The target is a winged helix DNA-binding protein from Actinomycetes, with the sequence: MTGVPQLDPVIHAQARLRVTATLATLCEGDRITFPRLQELLDMTAGNLSTHLRKLEEAGYVVITKAHERRTPVTYAELTRAGRRAFEDYTAALRSLLAPDAATGDPVGTDGLGADRDAAENGTRR

The starting binder is a nanobody of 115 residues, with the sequence: QLQLVESGGGLVQAGGSMRLSCAASRNIGIPLVGWHRQAPGKQRELVAQIVPLFTEYKDSVKGRFTISRDNTKNTVYLQMNSLKVEDTAVYYCAALEFEGSKLYWGQGTQVTVSS

In silico complex, binder last:
Amino acid sequence: MTGVPQLDPVIHAQARLRVTATLATLCEGDRITFPRLQELLDMTAGNLSTHLRKLEEAGYVVITKAHERRTPVTYAELTRAGRRAFEDYTAALRSLLAPDAATGDPVGTDGLGADRDAAENGTRR
Amino acid sequence: QLQLVESGGGLVQAGGSMRLSCAASRNIGIPLVGWHRQAPGKQRELVAQIVPLFTEYKDSVKGRFTISRDNTKNTVYLQMNSLKVEDTAVYYCAALEFEGSKLYWGQGTQVTVSS
């Protein structure tokens, strides 16, 4: 990992960015089942499990194992720290492409549109 | 190193349309891609970008410009409709590569909108 120390290395990986961004679309306090998250991301269970563990080790995700009607269910939820880290990551990305971002032009939402064809994880604002 | 090559620029009349292309030298997942422009005597400014959750546009181009990408072709596009003389500039493609976390720029393509 070289060249850009301000980008969080836990989030700055293709699979973990996709996981983190997807979880960030949920409201604070909401959680999602592992199979549903796997379906949304189109990842193998092993791949998703590996990346969720790395996010959990960083304190960005909490994994809860529970039972619903005697069926085991695993939930994933973005922590407050994870949400803040993702927001900071996104802000850092914007700063890299906006050489004068320190002057406030453009600011994070300036020029925002609700257009499609965003990155795979950019389905919401 | 990742190389970005813009094409599709040229002369167009106001009200016309043009599509810019930016070919990347390899197939990678890119967390941030965008188009910037620089008019004579002005600073380079963001026009459109794709970030993890959404696309973003400079207010003056919303509804007229559309950024998109085709990962199977390693290409980013900027569709420009209803062009105005004020859109005249050199247009640059930019991308952040995951490996090395390094920002790359293309060499630029000139867009000239005549009235």

The site is largely helical and hydrophobic. Target Leu17 and Ala21 combine with Phe86, Leu93, Leu96 and Leu97 to form a nonpolar surface, with His12 and Arg94 as polar partners. The binder covers this surface with Pro31 and Leu32 of CDR1, Pro52 and Leu53 of CDR2, and Leu96, Phe98 and Leu103 of CDR3. Its Glu56 forms a salt bridge with target Arg94, its Phe98 backbone and Ser101 hydrogen-bond to His12, and its framework His36 bonds to the backbone of Leu97. Numbering is sequential along each chain and follows no antibody scheme.

All structures and outcomes here are computed predictions, plausible but untested by experiment. Each round is compared with the best design so far, called the parent.

In the first round, G34Y and T55E are predicted to loosen the binder's grip on the target. Gly34 in CDR1 has no steady contact in the parent, and Thr55 in CDR2 only grazes the target's C-terminal stretch. The variant cannot be placed with confidence, so any cause is conjecture: tyrosine may not fit where glycine sat, or glutamate may be repelled by target Asp115 and Asp117.

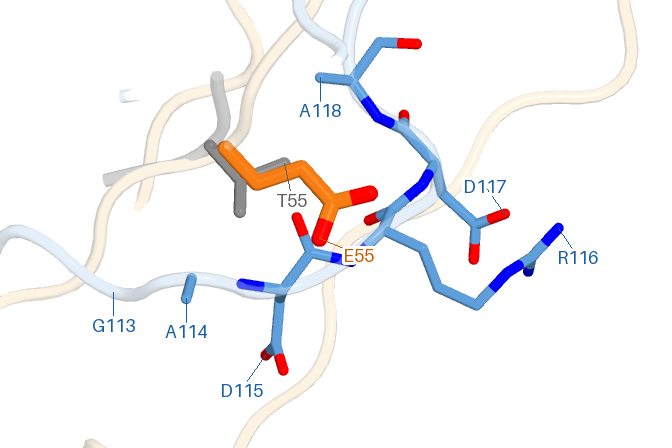
T55E laid onto the parent's pose near target Asp115, Arg116 and Asp117, with the old side chain gray, the new one orange and target residues blue. Dashes in these pictures mark polar contacts in a single prediction; the text follows the consensus of the predictions, so the two can differ.

Q49W, in the second round, is worth a look because it leaves predicted binding about where it was. Gln49 in CDR2 merely brushes target Arg94 and Leu97, whereas tryptophan lies against both and also against Thr90 and Leu93. The binder adopts a different pose, which may offset the benefit of the broader contact. The parent is retained.

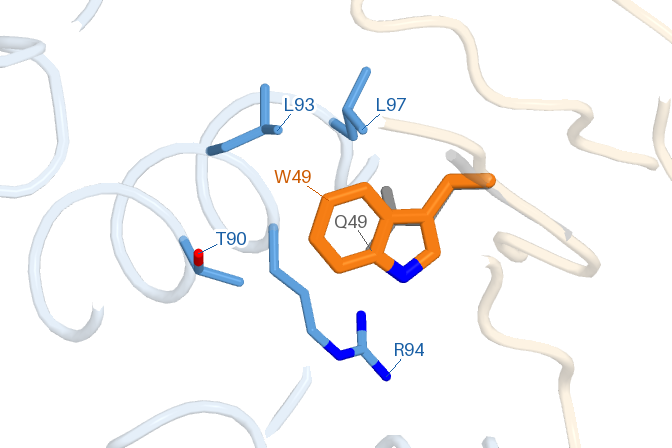
Q49W with target Thr90, Leu93, Arg94 and Leu97, the parent overlaid on the new pose.

The sequence containing E56L and L103I, tried in round three, is predicted to bind more loosely. Leucine cannot replace the salt bridge from binder Glu56 to target Arg94, and isoleucine reshapes a side chain that rests on target Leu97. Either change could be responsible, and no reliable pose emerges to distinguish them.

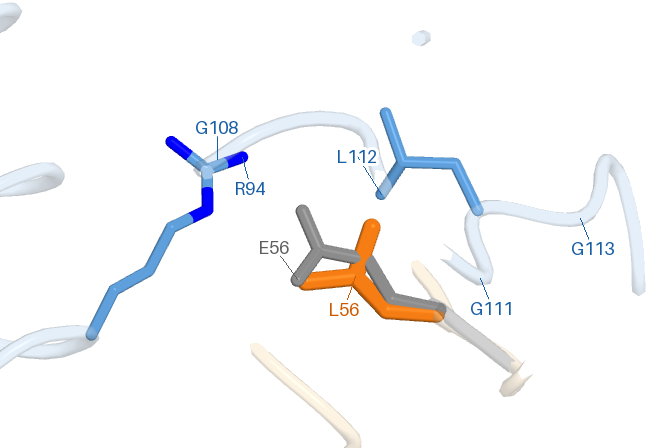
E56L on the parent's pose, with target Arg94, Gly111 and Leu112.

In round four, G34F and Y57T leave the nanobody a weaker binder in the model. Binder Tyr57 has only a glancing contact with target Gly111 to Gly113, and the variant's placement is uncertain. Both aromatic replacements of Gly34 accompany a loss, which suggests limited room there, although neither is tested alone.

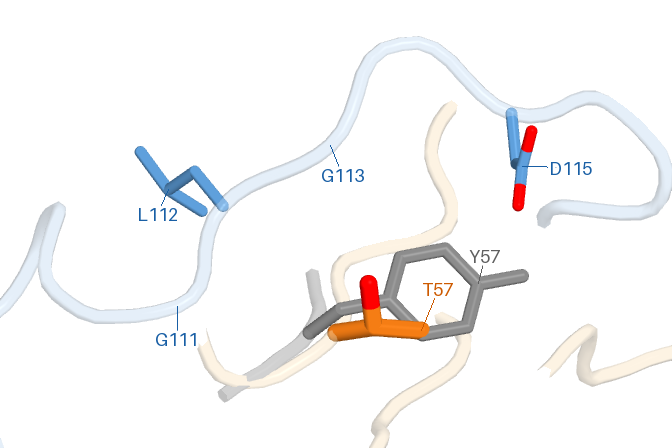
Y57T on the parent's pose, beside target Gly111, Leu112 and Gly113.

With L32M and P52I in round five, the modelled grip tightens, and this variant becomes the parent. Met32 meets target Leu93 and Leu97, as leucine did. Ile52 keeps proline's contacts with target Leu17, Phe86 and Leu93 and adds Tyr89, while the pose shifts and binder Leu53 leaves Phe86. Fuller coverage of the hydrophobic surface is a plausible cause, but this round alone cannot divide the credit.

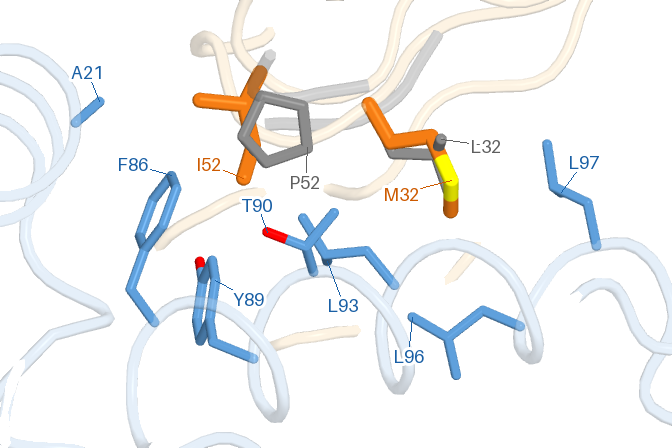
P52I and L32M with target Phe86, Tyr89, Leu93 and Leu97, the parent overlaid on the new pose.

V51D, in round six, merits attention because it severely impairs predicted binding. Val51 in CDR2 touches target Thr90, Leu93 and Arg94 only lightly, yet with aspartate there is no dependable pose. A carboxylate beside the hydrophobic patch probably loses favorable contact with water, a cost that nearby Arg94 does not appear to repay.

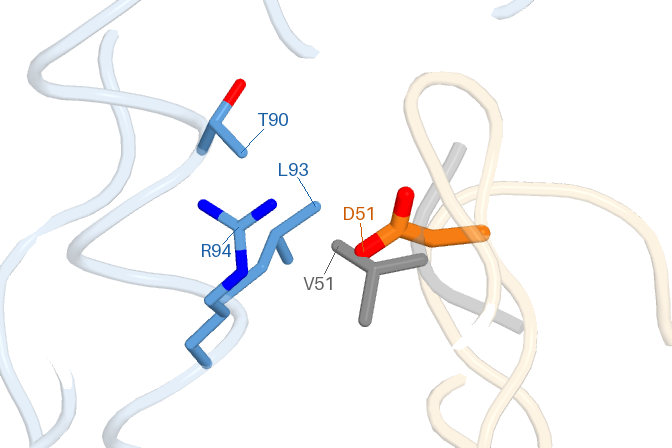
V51D on the parent's pose, with target Thr90, Leu93 and Arg94.

The sequence of round seven, containing Q49K and K58A, is expected to bind less tightly. In a shifted pose, Lys49 brings its positive charge close to target Arg94, where glutamine was neutral, and Ala58 gives up a faint contact with target Leu112. Repulsion in this particular arrangement may contribute, although the two substitutions are not separated.

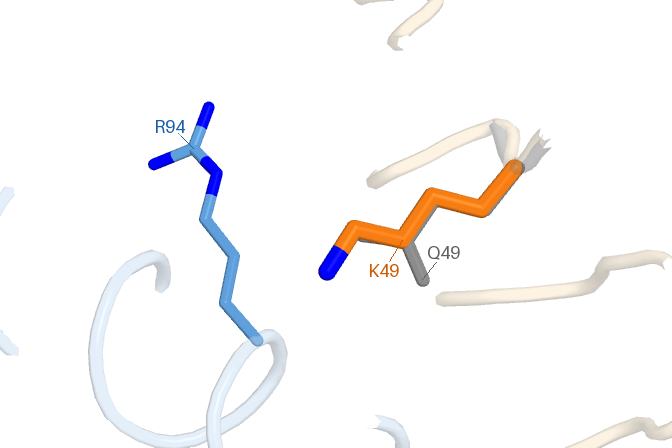
Q49K beside target Arg94, the parent overlaid on the new pose.

I52R and E56D, in round eight, leave a much weaker predicted binder, with no trustworthy pose. Arginine introduces a long, charged side chain where Ile52 sits among target Leu17, Phe86, Tyr89 and Leu93. Aspartate preserves the charge of Glu56 but is shorter and may not reach target Arg94. Both are credible sources of the loss.

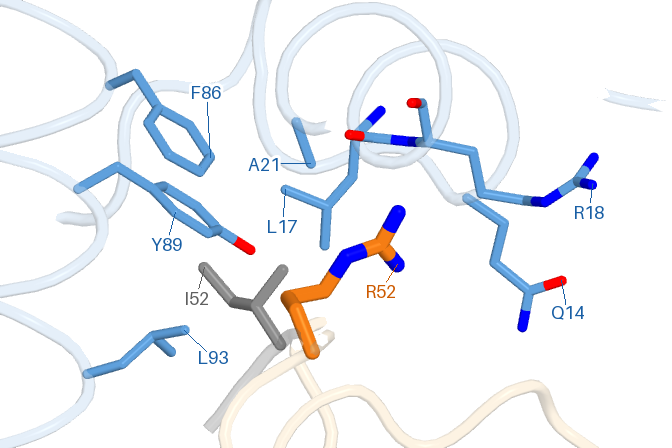
I52R on the parent's pose, among target Leu17, Phe86, Tyr89 and Leu93.

In round nine, the computed grip of the V51D and K58L variant loosens greatly. Both original residues make only marginal contacts, Lys58 with target Leu112, and the variant again cannot be positioned reliably. Since V51D alone causes a large loss, the result says little about Leu58 except that it offers no rescue.

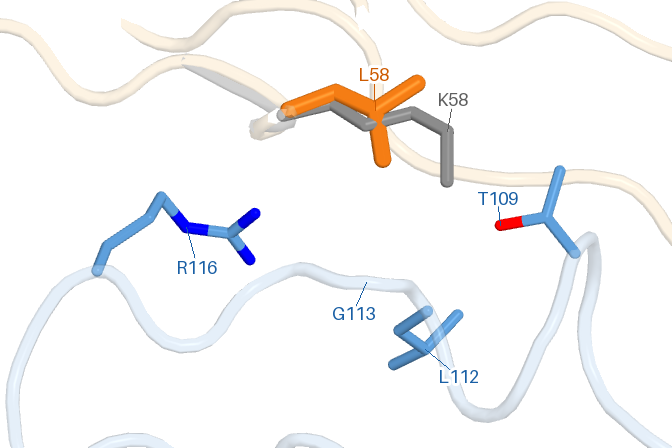
K58L on the parent's pose, near target Thr109, Leu112 and Arg116.

The pairing of M32V and I52Q in round ten is of interest because it impairs modelled binding. Valine has less reach than methionine toward target Leu93 and Leu97, and glutamine offers a polar amide to the nonpolar residues around binder position 52. Poorer hydrophobic packing is a reasonable inference, though the variant's pose is too uncertain to confirm it.

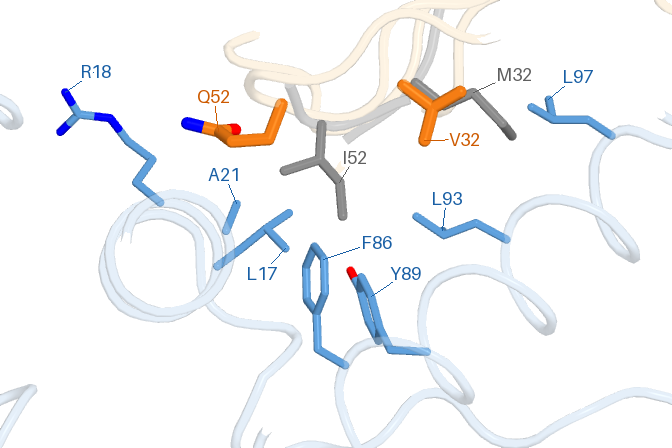
I52Q and M32V with target Leu17, Phe86, Tyr89, Leu93 and Leu97.

In round eleven, the sequence containing M32L is predicted to bind more tightly and becomes the parent. The restored leucine keeps target Leu93 and Leu97 and adds target Leu96, while a shift in pose brings binder Ile30 against Arg18. Its branched shape seems to suit this leucine cluster better than methionine does. The new parent differs from the start only by P52I, so that substitution accounts for the gain in round five.

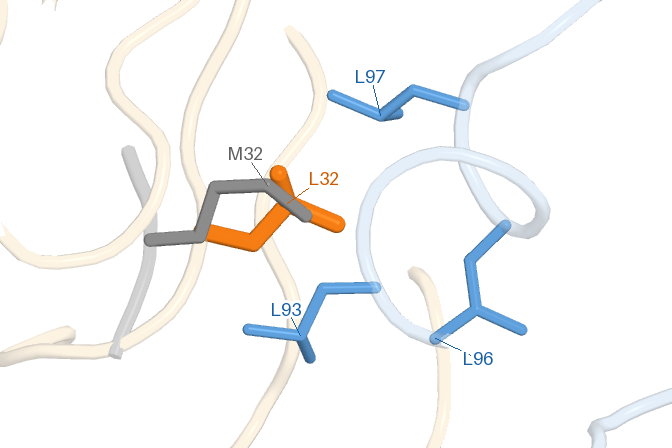
M32L against target Leu93, Leu96 and Leu97.

T55R, in round twelve, leaves the nanobody about as good a binder in the model and is not kept. Where threonine only skims the target, arginine forms a salt bridge with Asp117, and binder Asp59 gains a contact with target Gly111. An ion pair near the end of the target chain may be too exposed or mobile to add much.

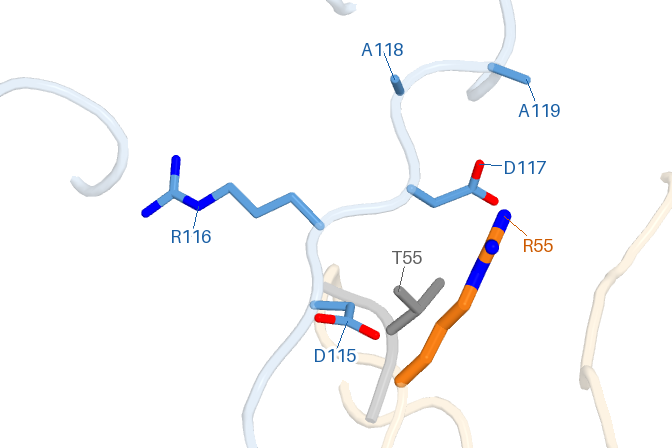
T55R beside target Asp115, Arg116 and Asp117.

The predicted grip tightens with I30A and F54S in round thirteen, and both are carried forward. In the parent, binder Ile30 lies against target Leu17 and Arg18, and Phe54 against Arg116. Neither smaller replacement has a steady contact, so the contacts do not explain the gain. Removing bulk may let the binder settle better as its pose shifts.

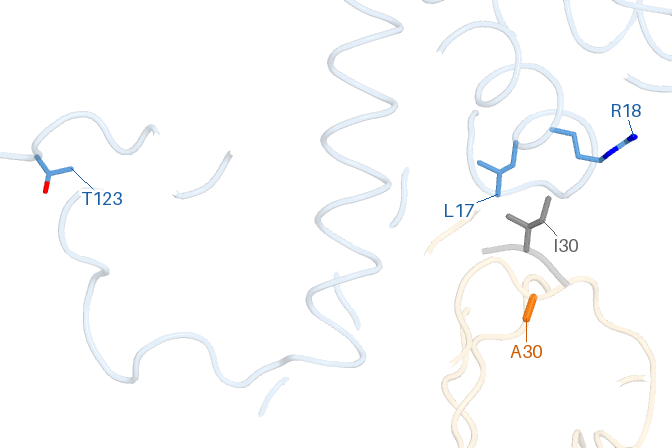
I30A with target Leu17, Arg18 and Thr123.

F98G and S101T, in round fourteen, deserve a look because together they hardly move predicted binding. Binder Phe98 covers target His12, Ala13, Gln14 and Leu17, whereas glycine scarcely reaches that region, and both hydrogen bonds to His12 disappear. In the shifted pose, binder Pro31 gains His12 and Leu17 and binder Leu96 gains His12, although Val51 loses target Arg94. The new packing may compensate for the losses. The parent stays.

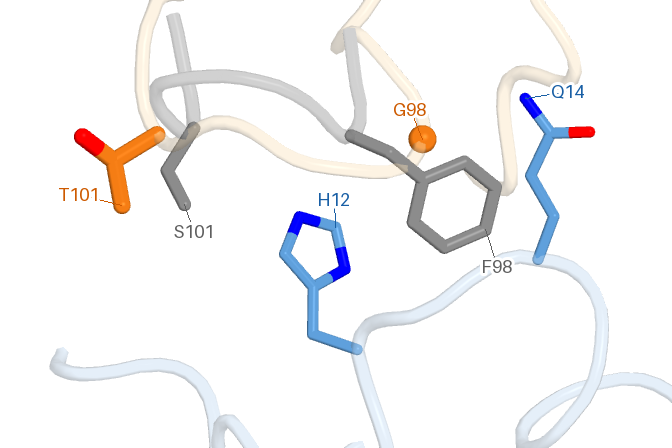
F98G and S101T with target His12 and Gln14, the parent overlaid on the new pose.

The sequence containing Q49K and I52P, in round fifteen, is computed to bind more tightly and becomes the parent. Lys49 now hydrogen-bonds to the backbone of target Arg94 and Leu97 and rests against Leu97, while binder His36 loses its bond there. Pro52 gives up target Tyr89 and Thr90, but as the pose shifts, binder Val51 moves from Leu93 to Thr90 and Leu53 gains target Ala21 and Thr25. Lys49 accompanies a loss in round seven, and isoleucine outperforms proline in the starting sequence, so their value apparently depends on each other or on the surrounding residues.

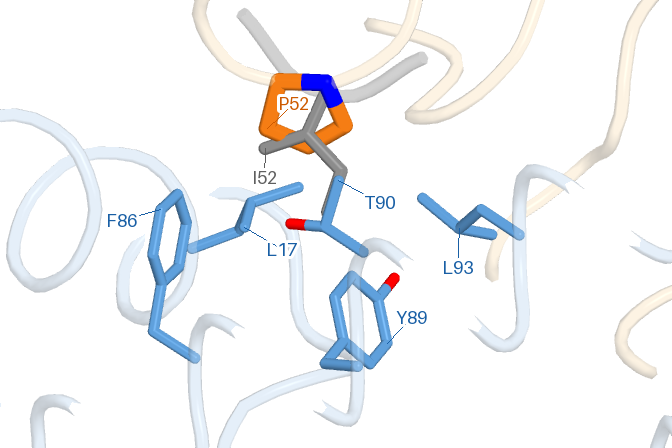
I52P with target Leu17, Phe86, Tyr89, Thr90 and Leu93, the parent overlaid on the new pose.

In round sixteen, P52V and F98P leave a weaker predicted binder. Val52 retains target Leu17 and Phe86 but loses Leu93. Pro98, which has neither an aromatic ring nor a backbone NH, only brushes target His12 and Gln14. The pose shifts, parting binder Leu53 from Thr25 and Phe86 and breaking a hydrogen bond from binder Ser54 to Arg94. New contacts by binder Pro31, Val51 and Glu99 seem insufficient to compensate.

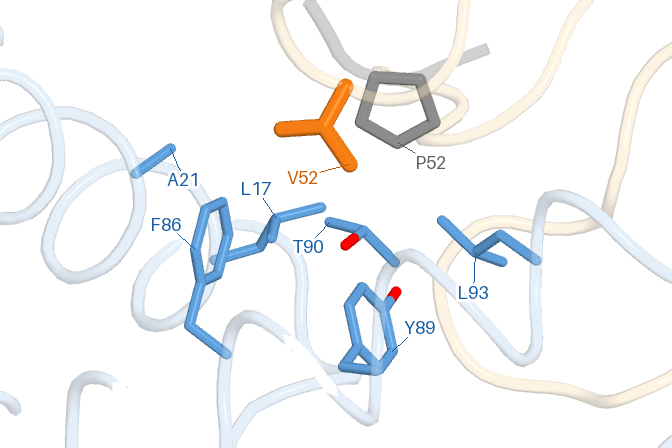
P52V among target Leu17, Ala21, Phe86 and Leu93.

With S54A and K58D in round seventeen, the modelled grip neither tightens nor loosens appreciably, and the parent stands. Ala54 cannot make serine's hydrogen bond to target Arg94, and in a shifted pose Asp58 just reaches target Pro99, where lysine had no steady partner. Neither the bond nor the lysine appears essential, though opposing effects could cancel.

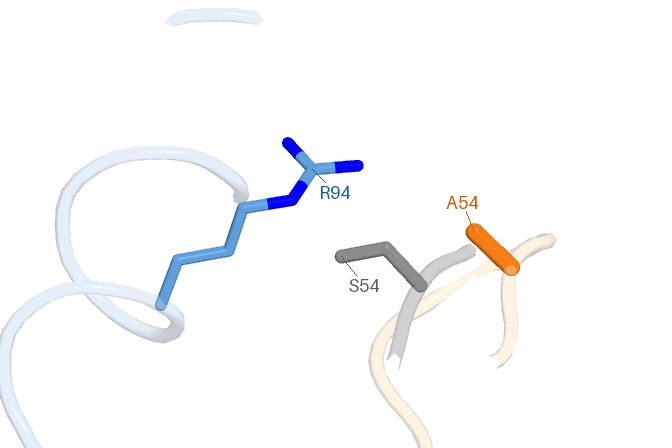
S54A beside target Arg94.

L53P and S101L, in round eighteen, are worth examining because they sharply impair predicted binding, leaving no reliable pose. Proline removes the leucine that covers target Ala21, Thr25 and Phe86, and it may distort CDR2 directly after Pro52. Leu101 cannot make serine's hydrogen bond to target His12. Loss of that bond is tolerated in round fourteen, which casts suspicion on proline, but the bulk of Leu101 could also matter.

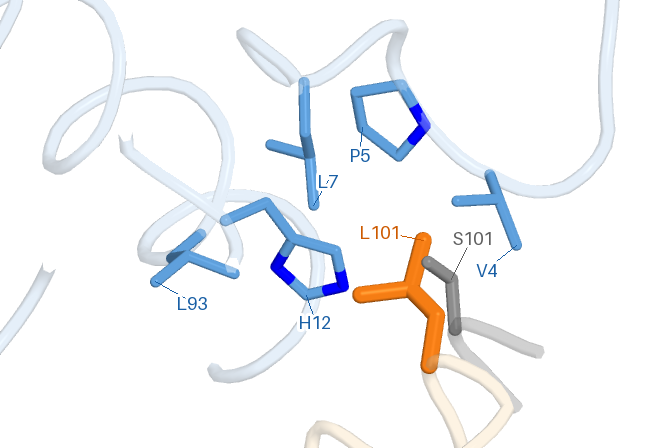
S101L on the parent's pose, near target Val4, Leu7 and His12.

The best design overall is that of round fifteen. It differs from the start by I30A, Q49K and F54S, is predicted to bind far better, and has the sequence: QLQLVESGGGLVQAGGSMRLSCAASRNIGAPLVGWHRQAPGKQRELVAKIVPLSTEYKDSVKGRFTISRDNTKNTVYLQMNSLKVEDTAVYYCAALEFEGSKLYWGQGTQVTVSS

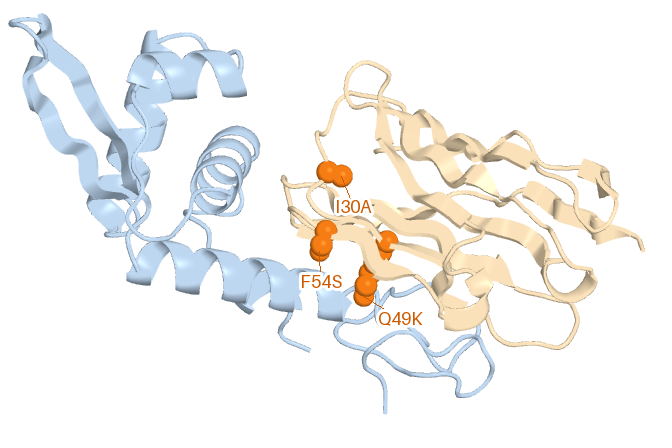
The whole final complex, with the target pale blue, the binder pale orange and the side chains that differ from the start as orange spheres.

The predictions favor a binder that covers the target's helical surface with moderately sized nonpolar side chains. Leucine is preferred at binder position 32, against target Leu93, Leu96 and Leu97. Binder Val51, proline or isoleucine at 52 according to context, and Leu53 cover the patch around target Leu17, Ala21, Phe86 and Thr90. Binder His36, Ala94, Leu103 and Trp105 gather around target Leu97, and framework Gln43, Arg44 and Leu46 extend the interface along the loop that follows.

Polar groups are favored where they have a defined partner, as with binder Glu56 at target Arg94 and Lys49 when it can reach the target backbone. Small residues are favored jointly at binder positions 30 and 54, whereas the contacts of Phe98 and Ser101 with target His12 can be replaceable. The clearest thing to avoid is aspartate at binder position 51. On the weaker evidence of paired substitutions, the predictions also disfavor charged or polar residues at 52, proline at 53, aromatic rings at 34 and replacement of Glu56. Additional contacts, such as those of Trp49 or Arg55, do not by themselves make a better predicted binder.